Substitutions in an antibody Fv against a Chromatiaceae ferredoxin

Our target was a ferredoxin (modular protein) from Chromatiaceae: MISKVEVIDVACIGCGTCWVACPQAFKEHDIGDDLKALPTGGLGDQHIMRAAAEGCPTLAISLLDEAGLLLFPSEEARAALRASSDW

We started from this Fv, its heavy chain (HC) and light chain (LC) each numbered sequentially: VH: QVQLVESGGGVVQPGRSLRLSCAASGFTLSKKWMHWVRQAPGKGLEWVAIILMNGGNSYYADSVKGRFTISRDNSKNTLHLQMNSLRAEDTAIYYCARDVFNPRSGNSGWAMDVWGQGTTVTVSS VL: QSVLTQPPSVSEAPRQRVTISCSGSSSNKGRRRRNWYQQFPGKAPKLLIYYNNNRPSGVSDRFSGSKSGTSASLAISGLQSEDEAYYYCAARDGSPNSVVFGGGTKLTVL

A model of the two together, with the target as the first chain:
């Protein structure tokens, strides 16, 4: 069960996919010259939160369980991102 | 050489549809964010749509939302713009453009570094 | 939706310096990073400056950009007749995700 979401600030590009799809868990954070995502502190639908994290183009979203163990991203997900990009 | 070439423009009546294509060479289109930008005769640039890399999301200008669909065909390295319910105000030169997105170089996107030469769409009765 | 305001035209003599302004609204959307594009008549736009002050490879260092708050400027030094073109500023608009262009500035070299 996902019980916490985190956003890695330096990896986030502010594309808005997560906060449009799951506003219960993610919000737009406006830093003036750029946009980033932040956690709201709440949770949304489990499948929607996972889809948001999996759909993040830079894997900037971490999903954690109640014990604080990382549920996403996996090393397989990181490797797939590297293989499908030129960076 | 990195190149973008648009095609599929033409003259159509209001309410009709057109499908634009943009052929990419010198890079893998699916690994890039791609834009459509248009320019009405004698007017400035107007952003139309973006599609993010690797089957990522698409976003649209309010003026075209619900009528236009950006997509790509990775097997042909081609970007598309499906334009439905065309209106006179859609008359423009349409450019495809590649985004600068590259997190390794600190480029978080939303600027366009490679442009095609454009294809002309005229919507008139 | 954000608006970026540019003067419709600017002119200056050869070898001089010219600046082109790009003003955003007073909101946070008006503070977004500015990108600049050059467009010759009948040609596609070309990226000159991105993220306020970065030059892509192949762009002359005669072109420079700056931004303070909601106001940005493109500067062209050592002005040449070949610089005569339209110049557009642009910025990200974050709600919804989009790009806004300024109205463009026609540069005339006298």
């Amino acid at each position: 069960m996902i019980s916490k979401v985190e956003v890695i600030d330096v990896a986030c590009i502010g594309c808005g996919t997560c906060w449009v799809a799951c506003p219960q868990a993610f919000k737009e954070h406006d830093i003036g010259d750029d946009l980033k995502a932040l956690p709201t502190g709440g949770l949304g639908d489990q499948h929607i939160m996972r889809a948001a994290a999996e759909g993040c183009p830079t894997l900037a979203i971490s999903l954690l369980d109640e014990a604080g163990l990382l549920l996403f991203p996996s090393e397989e997900a990181r490797a797939a991102l590297r293989a499908s990009s030129d960076w | 050489q990195v190149q973008l070439v648009e095609s599929g423009g033409g003259v159509v009546q209001p309410g009709r549809s057109l499908r634009l294509s943009c052929a990419a060479s010198g890079f893998t289109l699916s690994k890039k964010w791609m834009h459509w930008v248009r320019q009405a005769p004698g007017k400035g640039l107007e952003w139309v749509a973006i599609i993010l890399m690797n089957g990522g999301n698409s976003y649209y200008a309010d003026s075209v939302k619900g009528r236009f669909t950006i997509s790509r065909d990775n097997s042909k390295n081609t970007l598309h713009l499906q334009m439905n319910s065309l209106r006179a105000e859609d008359t423009a030169i349409y450019y495809c453009a590649r985004d600068v997105f590259n997190p390794r170089s600190g480029n978080s996107g939303w600027a366009m570094d490679v442009w095609g030469q454009g294809t002309t769409v005229t919507v008139s009765s | 939706q954000s608006v970026l305001t540019q003067p419709p035209s600017v002119s200056e003599a050869p070898r001089q310096r010219v600046t082109i302004s790009c003003s955003g609204s007073s909101s946070n959307k008006g503070r977004r990073r500015r990108n600049w594009y050059q467009q010759f008549p009948g040609k596609a736009p070309k990226l000159l400056i991105y993220y306020n002050n970065n030059r892509p490879s192949g762009v002359s260092d005669r072109f420079s950009g700056s931004k303070s708050g909601t106001s940005a400027s493109l500067a062209i030094s050592g002005l040449q007749s070949e610089d005569e073109a339209y110049y557009y500023c642009a910025a990200r608009d974050g709600s919804p995700n989009s790009v806004v262009f300024g109205g463009g500035t026609k540069l005339t070299v006298l």

Every structure and binding effect here was computed, not measured.

In the first trial, LC Arg33Glu with LC Asn97Tyr greatly reduced predicted binding. LC Arg33 had made a salt bridge to target Asp34 and a backbone hydrogen bond to target Asp33, while LC Asn97 had hydrogen-bonded to the backbone of target Cys15. The variant could not be placed reliably, but a glutamate facing two aspartates would plausibly be repelled.

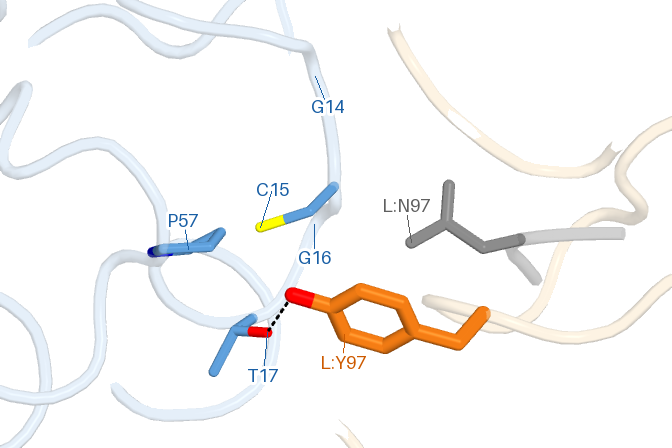
LC Asn97Tyr near target Gly14, Cys15 and Thr17, with the old side chain gray, the new one orange and the target residues blue. The close-ups each come from a single predicted structure, whose polar contacts are dashed; the text counts only contacts that most of the models share.

Back on the starting design, given HC Phe101Leu and LC Arg31Ile, predicted binding dropped. The phenylalanine had rested against target Ile13, Thr58 and Trp87, and the arginine against target Gly32. With no dependable new structure, we could only suspect that leucine filled the space less well, or that a positive charge was missed near the acidic residues.

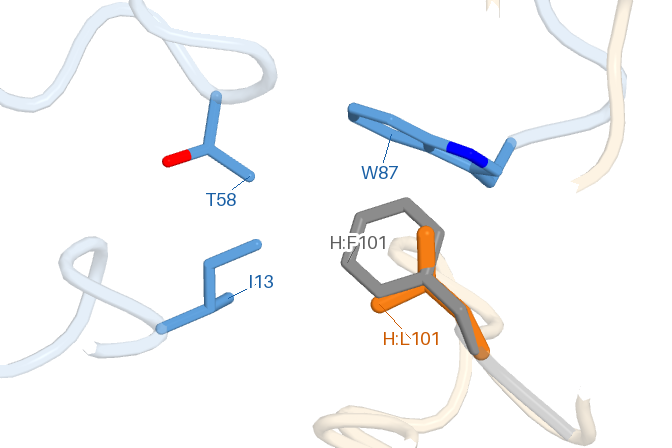
HC Phe101Leu, laid onto the earlier pose, with target Ile13, Thr58 and Trp87.

The computed effect of LC Arg31His with LC Arg33Tyr was strongly detrimental. These arginines had lain along target Gly32, Asp33 and Asp34. Where their replacements sat was uncertain, but tyrosine and a mostly neutral histidine would offer little charge to attract those aspartates.

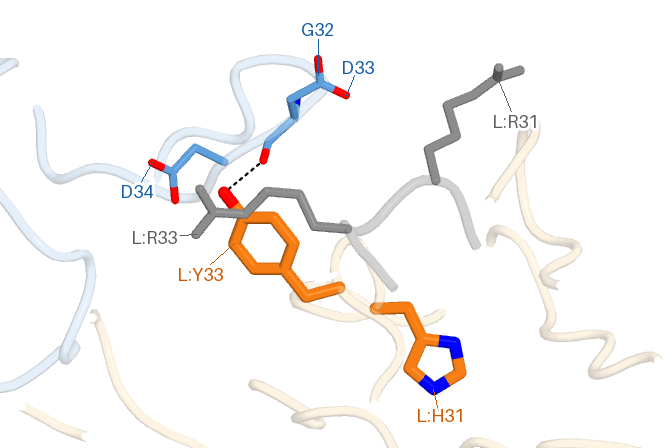
LC Arg31His and LC Arg33Tyr with target Gly32, Asp33 and Asp34.

Next, HC Lys31Ile with LC Asn28Lys reduced modelled binding. HC Lys31 had touched target Ser84, and LC Asn28 had touched target Asp30. You might expect a lysine near that aspartate to help, but no reliable geometry emerged, and the old contacts did not explain the loss.

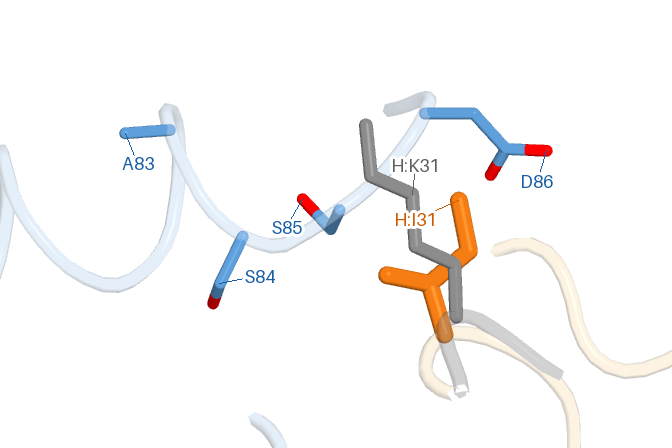
HC Lys31Ile, laid onto the earlier pose, with target Ala83 through Asp86.

With LC Arg33Pro and LC Arg92Asp, predicted binding fell steeply. Both arginines had formed salt bridges with target Asp34, and LC Arg92 had also hydrogen-bonded to the backbone of target Ile13 and Gly14. The new arrangement was unresolved. Still, proline lacks both a charge and a backbone NH, and aspartate would probably repel the target's carboxylate.

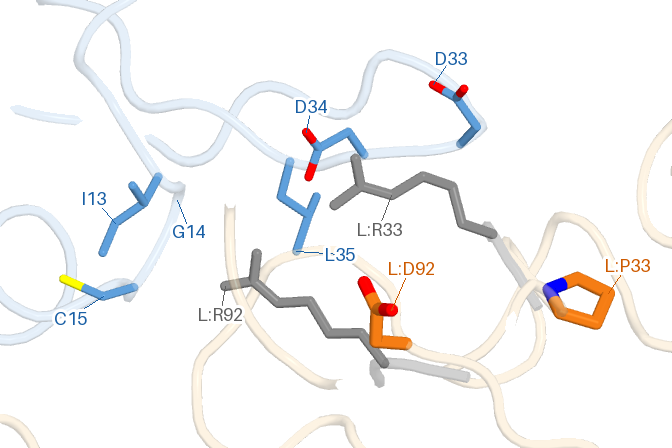
LC Arg33Pro and LC Arg92Asp, laid onto the earlier pose, with target Ile13, Gly14, Asp33 and Asp34.

The effect of LC Arg33Pro paired instead with LC Ser95Asn was detrimental to predicted binding, though less so. The serine had only grazed target Glu28, and again the variant had no trustworthy placement. The milder loss suggested that LC Arg92Asp had added harm in the previous trial, although the asparagine might have compensated here.

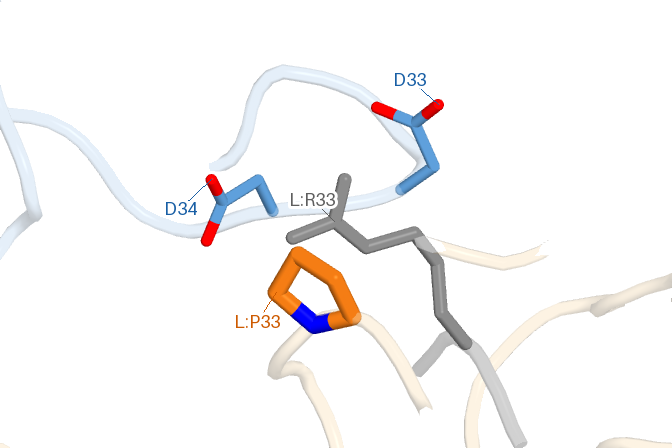
LC Arg33Pro with target Asp33 and Asp34.

HC Lys31Trp with LC Asn28Gln weakened computed binding. These were again the positions beside target Ser84 and Asp30, and their new contacts could not be established. Two different pairs had now fared worse than the original lysine and asparagine, without telling us which position mattered.

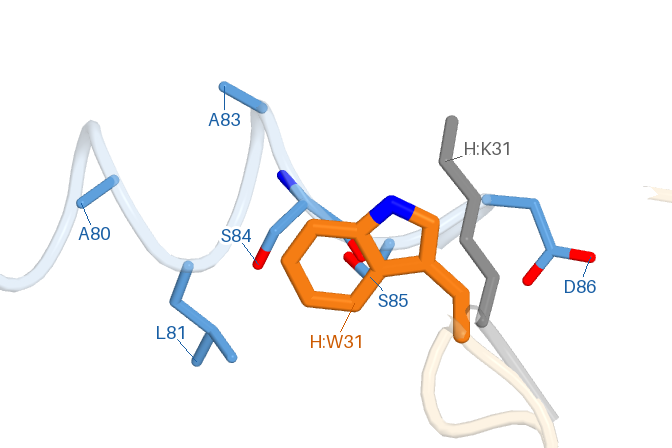
HC Lys31Trp, laid onto the earlier pose, with target Leu81, Ser84 and Asp86.

Given HC Lys32Tyr and HC Arg104Gly, expected binding declined. The lysine had only brushed target Asp86, and the arginine target Trp87, so direct contacts explained little, and the variant's position was uncertain. Removing two positive charges may have weakened longer-range attraction to this acidic target.

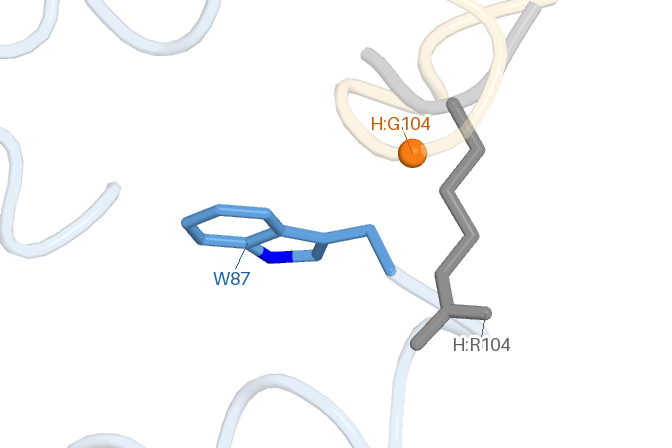
HC Arg104Gly with target Trp87.

The predicted effect of HC Asn102Thr with HC Trp110Leu, both in CDR-H3, was favorable, and this design became the baseline. The asparagine had leaned on target Trp87, and the tryptophan had skimmed target Ile13 and Cys15. Neither replacement held a steady contact. Elsewhere, HC Ser108 traded its packing against target Ile13 for a hydrogen bond to target Asp34, while target Asp33 gained a hydrogen bond from LC Asn52 and a salt bridge from framework residue LC Lys67. Perhaps the less bulky loop let the Fv settle against the aspartates.

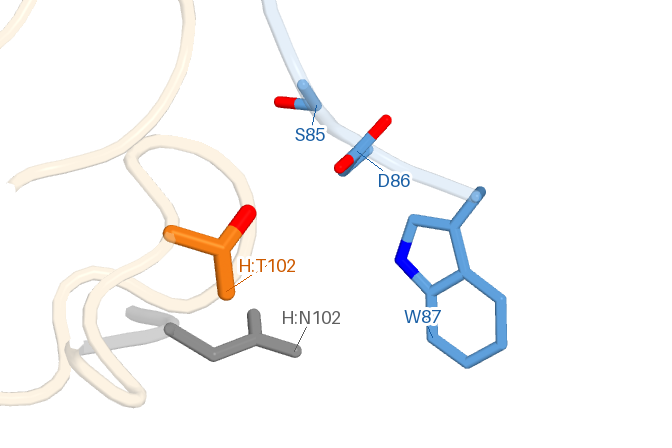
HC Asn102Thr with target Ser85, Asp86 and Trp87.

On that baseline, HC Arg104Asp with LC Arg92Lys reduced predicted binding. HC Arg104 had lain against target Ser85 and Trp87, whereas the aspartate scarcely reached target Arg82 and Ser85. LC Lys92 kept the hydrogen bond to the backbone of target Gly14 and the contact with target Leu35, but lost the salt bridge to target Asp34. Arginine's longer, forked side chain seemed better able to serve all these partners, though either substitution could have caused the decline.

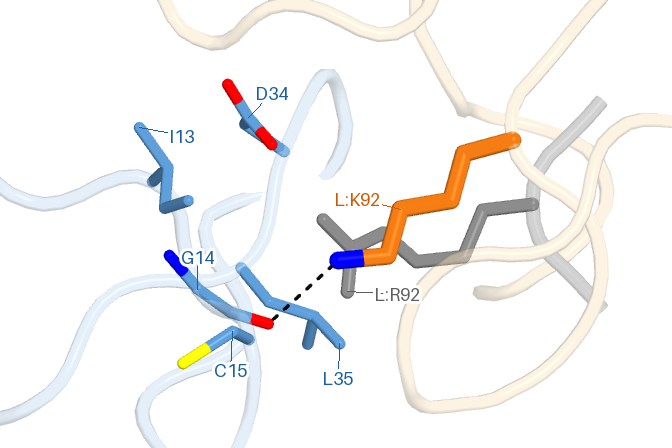
LC Arg92Lys with target Gly14, Asp34 and Leu35.

With HC Phe101Tyr and LC Arg32Tyr, modelled binding dropped sharply. The phenylalanine had sat against target Ile13, Pro57 and Thr58. The arginine had formed a salt bridge to target Asp30, hydrogen-bonded to the backbone of target Gly32 and covered target Leu35. No reliable complex emerged, so both the missing charge and an added hydroxyl in a largely nonpolar spot remained possible causes.

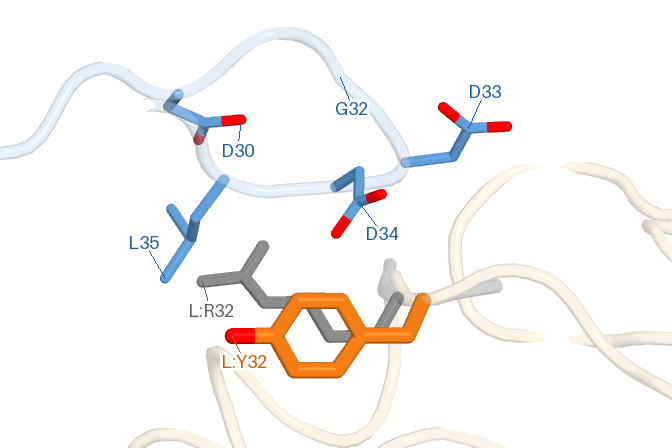
LC Arg32Tyr with target Asp30, Gly32 and Leu35.

The effect of HC Trp33Met with HC Asn107Ser on computed binding was favorable, and both joined the baseline. The tryptophan had pressed against target Ile13 and Cys15, while methionine only grazed Ile13. Position HC 107 made just faint contacts before and after. But the Fv shifted: HC Met53 met target Pro57, HC Asn54 hydrogen-bonded to that proline's backbone, and HC Asn57 hydrogen-bonded to target Thr17. In exchange, HC Phe101, LC Arg32 and LC Pro96 left target Pro57, Leu35 and Gly16, respectively. Removing the large ring may have let CDR-H2 approach.

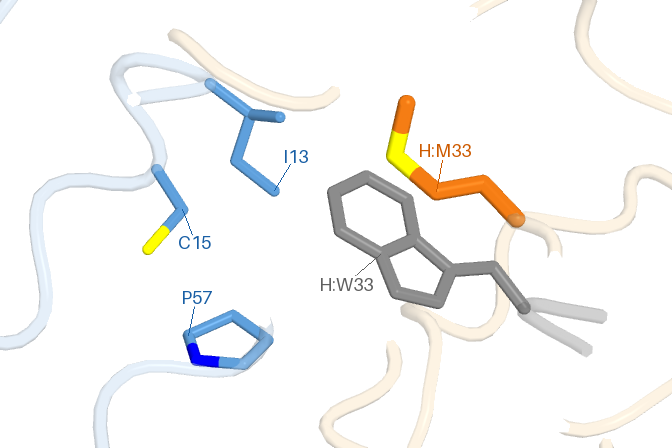
HC Trp33Met with target Ile13, Cys15 and Pro57.

In this binder, HC Gly106Arg with LC Arg92Ile lowered predicted binding. The glycine had lightly touched target Val10, Asp34 and Lys36, and the new arginine found no steady partner. Isoleucine, having no polar side-chain group, gave up the salt bridge to target Asp34 and the hydrogen bond to the backbone of target Ile13, a likely source of the loss. LC Asn97 also lost its hydrogen bond to target Cys15.

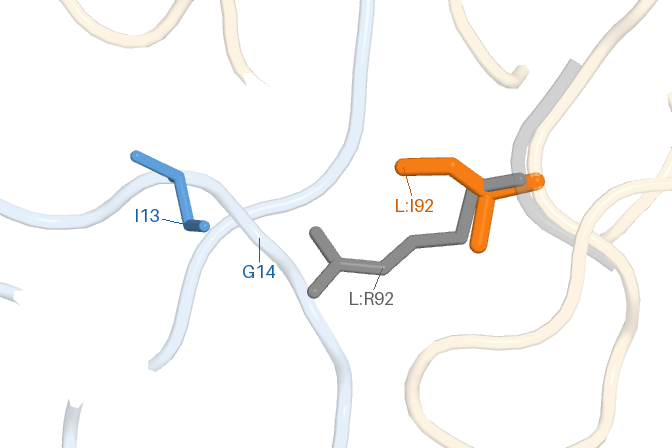
LC Arg92Ile with target Ile13 and Gly14, the old binder laid onto the new pose.

Given LC Lys29Ser and LC Asp93Tyr, predicted binding rose, and both were carried into the baseline. Neither position contacted the target steadily, before or after. Nearby, LC Arg31 gained a salt bridge to target Asp30 and LC Arg32 returned to target Leu35, while HC Asn57 lost its bond to target Thr17. The benefit was presumably indirect, perhaps through a repositioning of the CDR-L1 arginines.

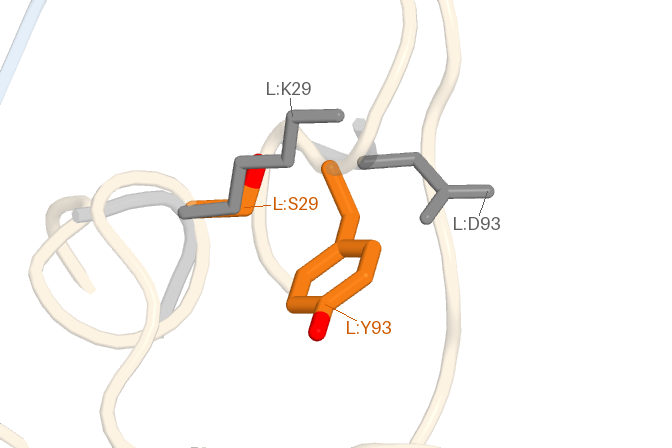
LC Lys29Ser and LC Asp93Tyr, with no target residue close enough to be drawn.

The modelled effect of LC Arg32His with LC Tyr51Leu was severely detrimental. Histidine lost the arginine's salt bridge to target Asp30 and hydrogen bond to target Gly32, merely brushing target Asp33 and Leu35. Leucine lost the tyrosine's faint contact with target Asp33 and Asp34. LC Arg33 also lost its backbone hydrogen bond, and HC Leu52 and HC Met53 came away from target Cys15 and Pro57. That suggested an anchoring role for LC Arg32, although it was never changed alone.

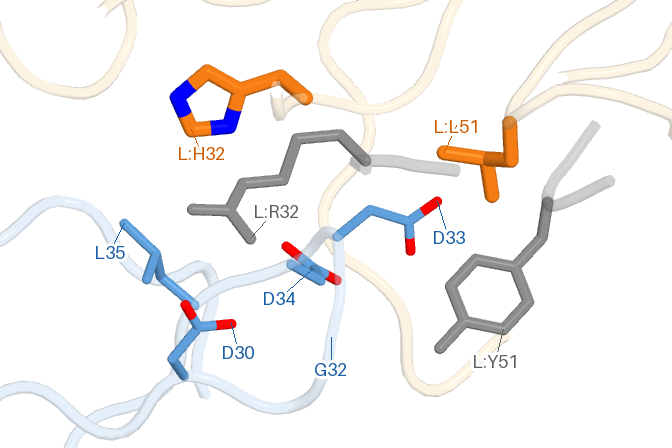
LC Arg32His and LC Tyr51Leu with target Asp30, Gly32, Asp33, Asp34 and Leu35.

The best design therefore carried HC Trp33Met, Asn102Thr, Asn107Ser and Trp110Leu, together with LC Lys29Ser and Asp93Tyr. It was predicted to bind far better than the start, with moderate confidence in its interface. Here was its sequence: VH: QVQLVESGGGVVQPGRSLRLSCAASGFTLSKKMMHWVRQAPGKGLEWVAIILMNGGNSYYADSVKGRFTISRDNSKNTLHLQMNSLRAEDTAIYYCARDVFTPRSGSSGLAMDVWGQGTTVTVSS VL: QSVLTQPPSVSEAPRQRVTISCSGSSSNSGRRRRNWYQQFPGKAPKLLIYYNNNRPSGVSDRFSGSKSGTSASLAISGLQSEDEAYYYCAARYGSPNSVVFGGGTKLTVL

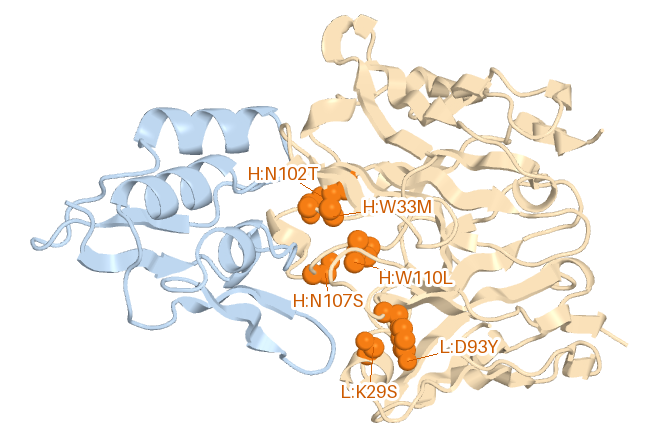
The final complex, with the target pale blue, the binder pale orange and the side chains that differ from the start as orange spheres.

So what did this target want? The predictions favored positive side chains facing its acidic stretch: LC Arg31 and Arg32 at target Asp30, LC Arg33 and Arg92 at target Asp34, and LC Lys67 at target Asp33. Small polar residues added hydrogen bonds, namely HC Ser108 and LC Asn52 to that stretch, LC Asn97 to target Cys15 and HC Asn54 to target Pro57. Over target Ile13, Cys15, Pro57 and Thr58, they favored nonpolar side chains, supplied by HC Met33, Leu52, Met53 and Phe101, and they preferred designs with something smaller than tryptophan at HC 33 and 110.

They disfavored every variant that replaced LC Arg32, Arg33 or Arg92, even with lysine at LC 92, as well as those that removed LC Arg31 or the positive charges at HC 31, 32 or 104. Since substitutions always came in pairs, each preference at a single position remained an inference.